# Antibody variants against a TonB C-terminal domain-containing protein

The target is a TonB C-terminal domain-containing protein from Betaproteobacteria.

Target sequence: MGRQLDEEAARRAEEQATRERSPSASSFRRARLFGRTDPNAQLVLYAEAWTRKIHFNTPFDTVRELVKQPHTQPIVTVAIRRDGSVESVTIVRSSGLPALDDAIRRIVHSQTPYLPFQPALAREFDVIEIRRTWHFDSAIRLY

Starting antibody Fv, with heavy (H:) and light (L:) chains each numbered sequentially: VH: QVQLQESGPGLVKPSETLSLTCTVSGFLVSKNILHWVRQAPGKGLEWLGVIFSGVPTYYNTPFTSRLTISVDTSKNQFSLKLSSVTAADTAVYYCARLRYPLLQHWGQGTLVTVSS VL: EIVLTQSPDFQSVTPKEKVTITCRASQSVGTNLHWYQQKPDQSPKLLIKHASTLLSGIPSRFSGSGSGTDFTLTINSLEAEDAATYYCQQNKQMPLTFGQGTKLEIK

All structures and outcomes here are computed predictions about the interface, not measurements.

## 1. What does H:p.Arg99Tyr/H:p.Tyr100Ile/L:p.Met94Trp do?

It ranks far worse than the start, which remains the parent sequence. In the parent's CDR-H3, H:Tyr100 rests against target Pro59, Thr62, Ser110 and Gln111, while H:Arg99 grazes target Asn57 and Pro59. L:Met94, in CDR-L3, covers target Pro113, Leu115 and Pro116. The variant cannot be placed reliably on the target, and no single change can be blamed.

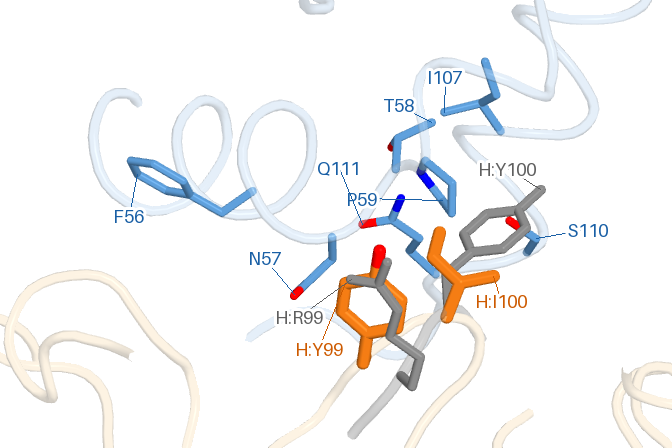
H:p.Arg99Tyr/H:p.Tyr100Ile near target Asn57, Pro59 and Ser110, with old side chains gray, new ones orange and target residues blue. In every panel, a dashed line is a polar contact in that particular model; the description keeps to bonds found in a majority of the models.

## 2. How does H:p.Lys31Met/H:p.Phe52Ile/L:p.Lys92Tyr fare?

The calculation strongly disfavors it. In the parent sequence, H:Lys31 of CDR-H1 touches target Phe56, H:Phe52 of CDR-H2 lies against target Arg52, Lys53 and Phe56, and the L:Lys92 backbone hydrogen-bonds to target Thr112. Losing the H:Phe52 ring may matter, but the variant's position is too uncertain to tell.

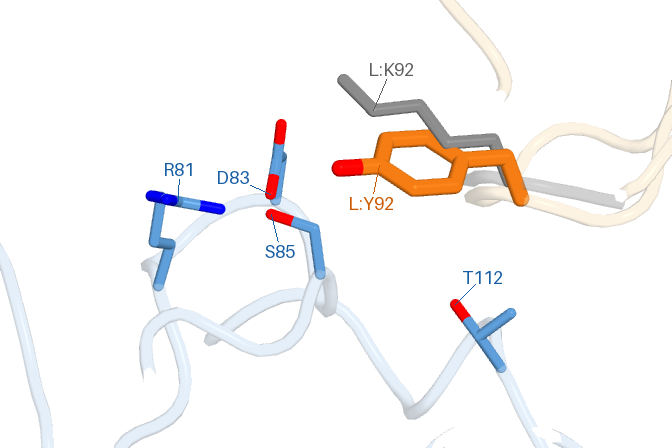
L:p.Lys92Tyr overlaid on the parent's pose, near target Arg81, Asp83 and Thr112.

## 3. What comes of H:p.Lys31Asp/H:p.Phe52Tyr/H:p.Tyr100Gly?

The set is predicted to weaken binding greatly. It alters both residues lying against target Phe56 and removes the ring beside target Pro59 and Ser110, and no dependable arrangement emerges. Glycine could also loosen CDR-H3, though its effect is not isolated.

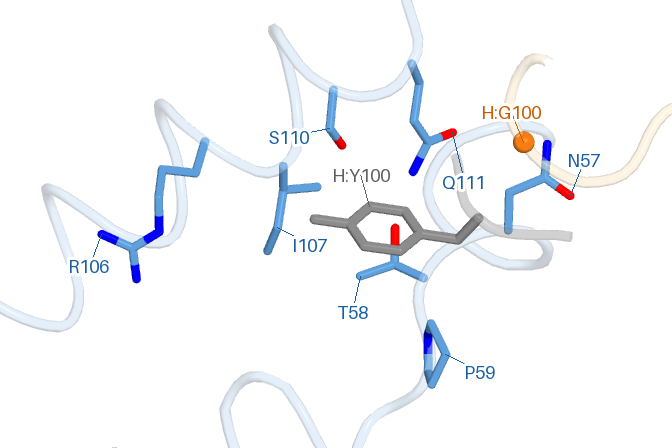
H:p.Tyr100Gly beside target Pro59, Ser110 and Gln111.

## 4. What is the effect of L:p.Asn32Val?

This change is predicted to be highly deleterious. L:Asn32, in CDR-L1, only brushes target Thr112, yet with valine the antibody has no trustworthy placement. So light a contact does not explain the loss.

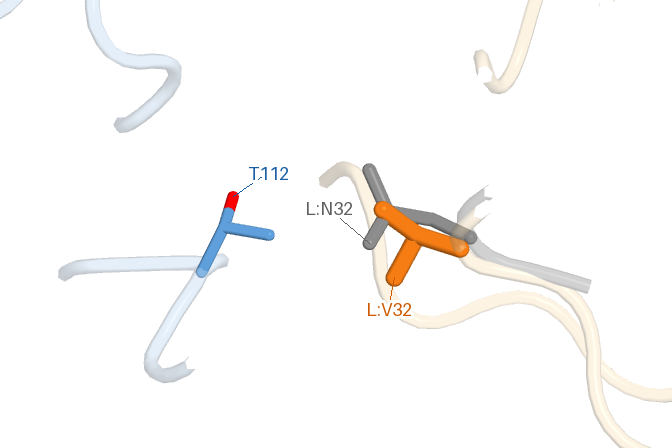
L:p.Asn32Val overlaid on the parent's pose, beside target Thr112.

## 5. Where does H:p.Pro101Asn rank?

It ranks far better and becomes the parent sequence. H:Pro101 in CDR-H3 simply leans on target Ser110. Asparagine hydrogen-bonds to target Lys53 and the backbone of Ser110 and Thr112, and also contacts Gln111. Its amide can both donate and accept hydrogen bonds, which probably suits this polar patch better than proline's ring.

The antibody shifts as well: H:Phe52 leaves target Lys53, and H:Tyr100 leaves target Thr62 and Ser110.

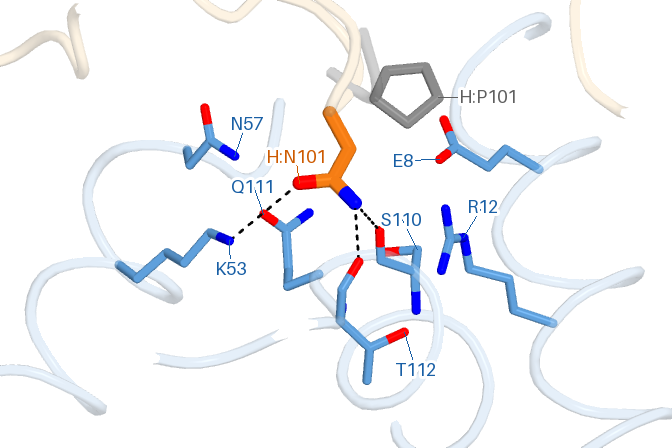
H:p.Pro101Asn near target Lys53, Ser110, Gln111 and Thr112, with the old binder overlaid on the new pose.

## 6. What happens with H:p.Tyr58Phe/H:p.Asn101Asp/L:p.Gln93Pro?

These changes are predicted to destabilize the complex severely. In the parent, H:Tyr58 meets target Pro116, and L:Gln93 skims target Asp83 and Pro113. Aspartate at H:101 lacks the amide hydrogens that can bond to backbone carbonyls. That is one possible cause, but the other changes may contribute, and the variant's geometry is unresolved.

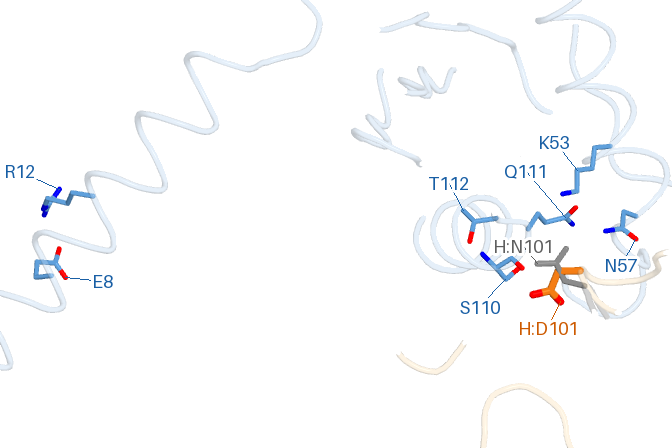
H:p.Asn101Asp among target Lys53, Ser110, Gln111 and Thr112.

## 7. What does H:p.Ser53Phe do?

It is predicted to strengthen binding and is carried forward. H:Ser53 in CDR-H2 offers a backbone hydrogen bond to target Arg52. Phenylalanine instead spreads over Ala49, Arg52, Lys53 and Phe56 on the target helix. Arginine and lysine have long hydrocarbon stems, so this charged face plausibly makes a good seat for a ring.

The neighbors rearrange. H:Phe52 moves from target Arg52 and Phe56 to Ala49 and Leu115, H:Val55 reaches target Leu45, and H:Ile33 loses target Asn57.

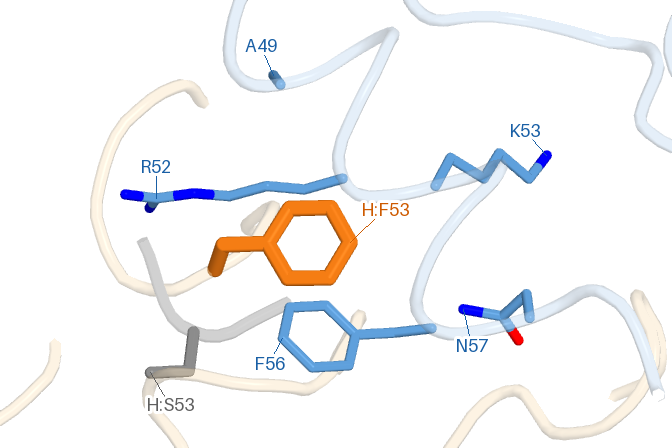
H:p.Ser53Phe against target Ala49, Arg52, Lys53 and Phe56.

## 8. How does H:p.Ile33Ser compare?

It ranks far worse than the new parent sequence. H:Ile33 in CDR-H1 presses against target Lys53, whereas serine only grazes target Asn57. The antibody shifts, and H:Phe52 slides from target Ala49 and Leu115 back to Arg52 and Phe56. H:Phe53 loses target Ala49 while gaining a backbone hydrogen bond to Arg52. Isoleucine's nonpolar bulk seems to cover the lysine and help position both rings.

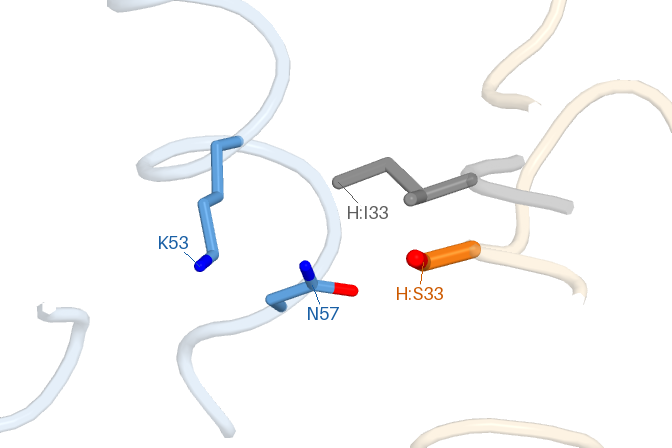
H:p.Ile33Ser beside target Lys53 and Asn57.

## 9. What follows from H:p.Leu98Arg?

Predicted binding weakens sharply. H:Leu98 in CDR-H3 makes only slight contact with target Lys53 and Asn57. A longer, positive side chain might crowd the site or repel that lysine, but there is no reliable model of the complex to confirm this.

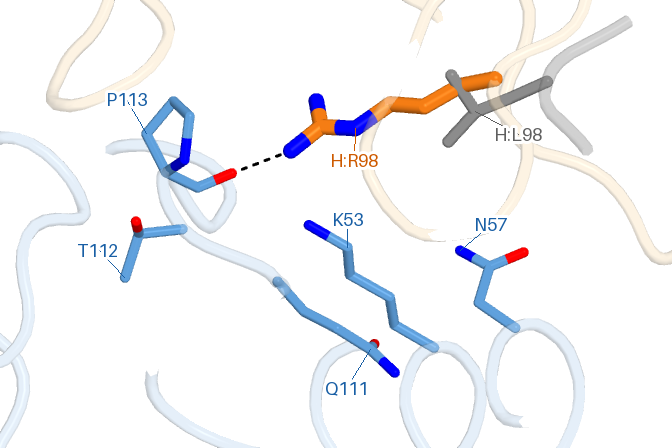
H:p.Leu98Arg near target Lys53, Asn57 and Pro113.

## 10. How does H:p.Asn101Tyr fare?

Tyrosine is heavily disfavored by the calculation. It still touches target Ser110 and Gln111, but the hydrogen bonds to target Lys53 and the Ser110 and Thr112 backbone disappear, and the antibody moves. As with proline, surface contact appears to be a poor substitute for a compact amide's bonds.

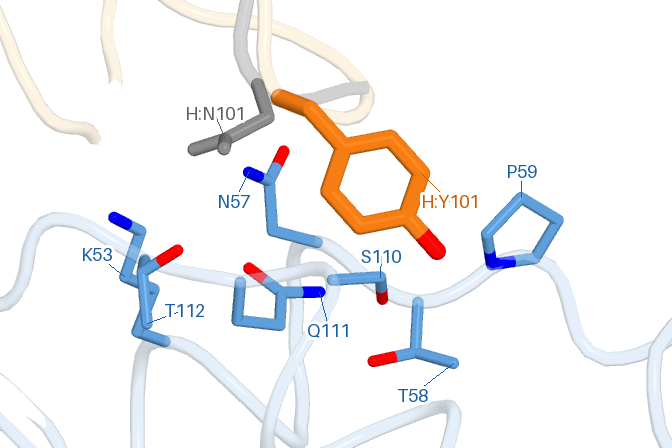
H:p.Asn101Tyr near target Lys53, Ser110, Gln111 and Thr112.

## 11. What comes of H:p.Lys31Asp/H:p.Phe52Trp/H:p.Pro56Leu?

The combination is predicted to be beneficial, and all three changes enter the parent sequence. H:Asp31 keeps the contact with target Phe56 and adds a salt bridge to Arg52, replacing a like charge with an opposite one. The larger ring of H:Trp52 retains target Ala49 and Leu115 and extends to Lys53 and Tyr114. H:Leu56, also in CDR-H2, keeps target Ala49 and Leu115 while trading Leu45 for Tyr46 and Gln118.

Elsewhere, H:Tyr100 settles against target Asn57 and bonds to it through its own backbone, L:Met94 regains target Leu115, and H:Val55 loses target Leu45. Charge pairing and fuller packing may both help, but their shares cannot be separated.

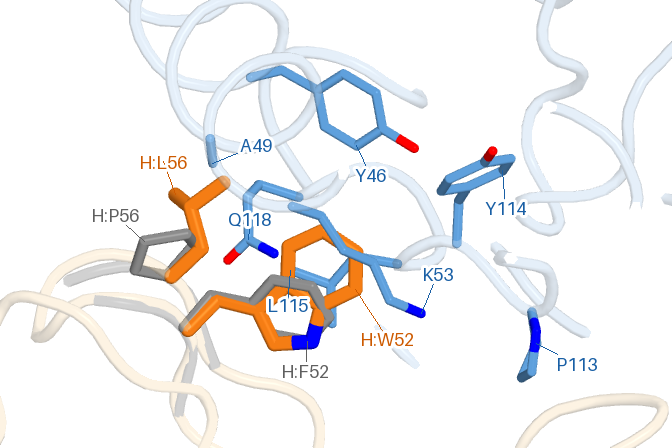
H:p.Phe52Trp/H:p.Pro56Leu near target Tyr46, Ala49, Tyr114 and Leu115, with the old binder overlaid on the new pose.

## 12. Where does H:p.Asp31Pro/H:p.Tyr100Leu/H:p.Asn101Tyr rank?

It ranks worse. H:Pro31 keeps target Phe56 but forfeits the salt bridge. H:Leu100 holds only target Pro59, where tyrosine also engages Asn57 and Thr58. H:Tyr101 hydrogen-bonds to target Gln111 but loses asparagine's network. Each change removes a polar interaction, so any could contribute.

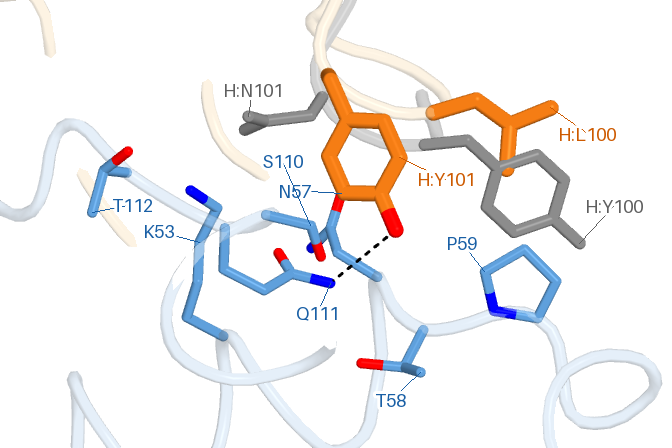
H:p.Tyr100Leu/H:p.Asn101Tyr near target Asn57, Pro59, Ser110 and Gln111.

## 13. What happens with H:p.Ser30Met/L:p.Asn91Ser/L:p.Met94Phe?

The variant is predicted to be neutral, and the parent sequence stays. H:30 in CDR-H1 bonds to target Arg52 through its backbone with either side chain, and L:91 remains at the fringe of target Thr112 and Pro113. L:Phe94 covers target Pro113, Leu115 and Pro116 as methionine does and adds Tyr114, without a net gain for the set.

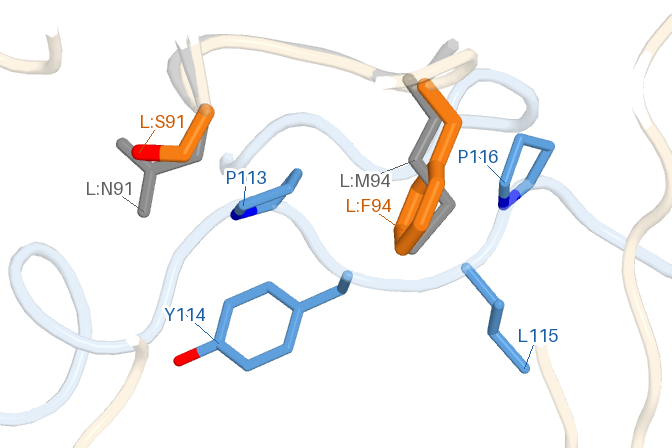
L:p.Asn91Ser/L:p.Met94Phe beside target Pro113, Tyr114, Leu115 and Pro116.

## 14. What is the effect of H:p.Ser30Asp?

It ranks about the same and is not kept. The backbone hydrogen bond to target Arg52 persists, while H:Tyr100 loses its packing against target Asn57. Unlike its neighbor H:Asp31, this aspartate forms no salt bridge, suggesting that the position contributes mainly through its backbone.

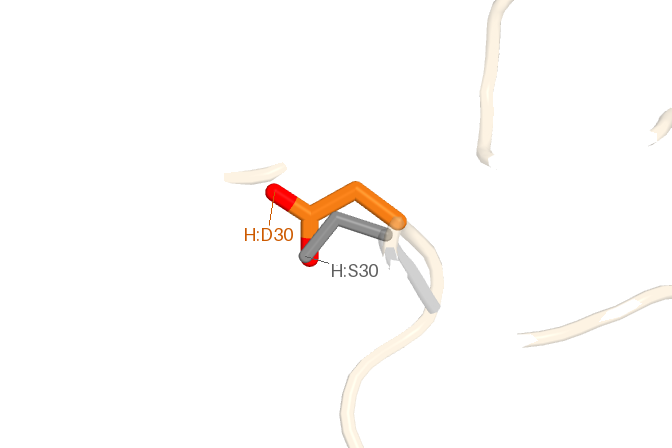
H:p.Ser30Asp with the old binder overlaid on the new pose and no target residue close enough to draw.

## 15. How does L:p.Leu96Phe compare?

The calculation has no real preference, so leucine stays. In CDR-L3, the ring turns a glancing contact with target Pro113 into a fuller one, but extra bulk here apparently adds little.

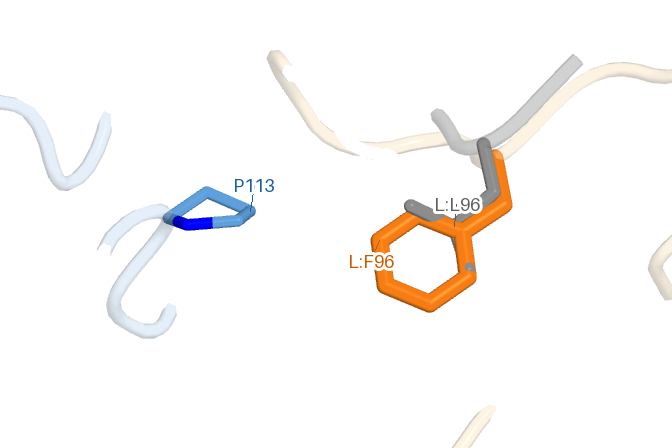
L:p.Leu96Phe beside target Pro113.

## 16. What does H:p.Asp31Ser/L:p.Asn91Leu/L:p.Leu96Gly do?

It is predicted to destabilize the complex. H:Ser31 still meets target Phe56 but loses the salt bridge to Arg52. L:Leu91 stays marginal, L:Gly96 has no lasting target contact, and L:Met94 slips off target Leu115. The lost charge pair and a less supported CDR-L3 are both plausible causes.

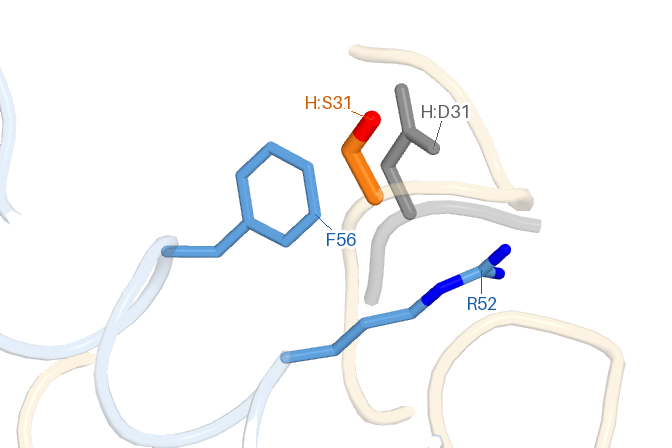
H:p.Asp31Ser beside target Arg52 and Phe56.

## The resulting design

Variant 11 is the best overall and ranks far better than the start, with a confidently predicted interface. It carries H:p.Lys31Asp/H:p.Phe52Trp/H:p.Ser53Phe/H:p.Pro56Leu/H:p.Pro101Asn.

Final sequence: VH: QVQLQESGPGLVKPSETLSLTCTVSGFLVSDNILHWVRQAPGKGLEWLGVIWFGVLTYYNTPFTSRLTISVDTSKNQFSLKLSSVTAADTAVYYCARLRYNLLQHWGQGTLVTVSS VL: EIVLTQSPDFQSVTPKEKVTITCRASQSVGTNLHWYQQKPDQSPKLLIKHASTLLSGIPSRFSGSGSGTDFTLTINSLEAEDAATYYCQQNKQMPLTFGQGTKLEIK

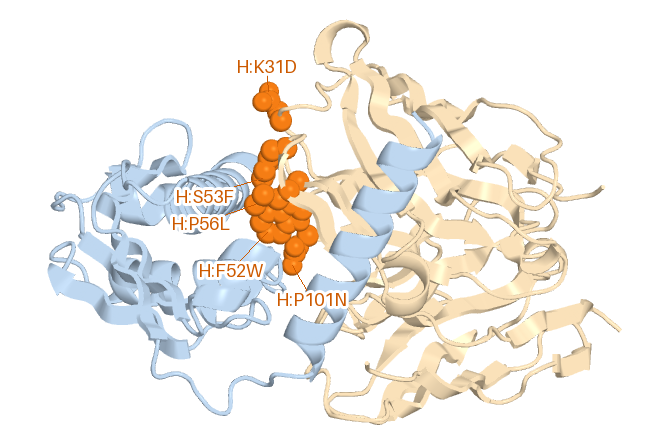
The final complex, with the target pale blue, the binder pale orange and side chains that differ from the start as orange spheres.

## What does this target want from a binder?

The predictions most clearly favor a small, neutral amide at H:101, where asparagine links target Lys53 to the backbone of Ser110 and Thr112. Along the target helix from Ala49 to Phe56, they favor nonpolar cover from phenylalanine at H:53 and isoleucine at H:33. Single changes support each of these choices.

H:Asp31, H:Trp52 and H:Leu56 are favored as a group, placing an acid beside target Arg52 and hydrophobic bulk across target Ala49 and Leu115. H:Tyr100 lies along target Asn57 to Pro59, while H:Tyr58 and L:Met94 meet the loop around target Pro116, though none of these is tested alone.

The calculations argue against proline or tyrosine at H:101, serine at H:33, arginine at H:98 and valine at L:32. The last two show that a residue with little target contact is not necessarily free to change. There is more latitude at H:30, and for phenylalanine at L:96, but no predicted gain.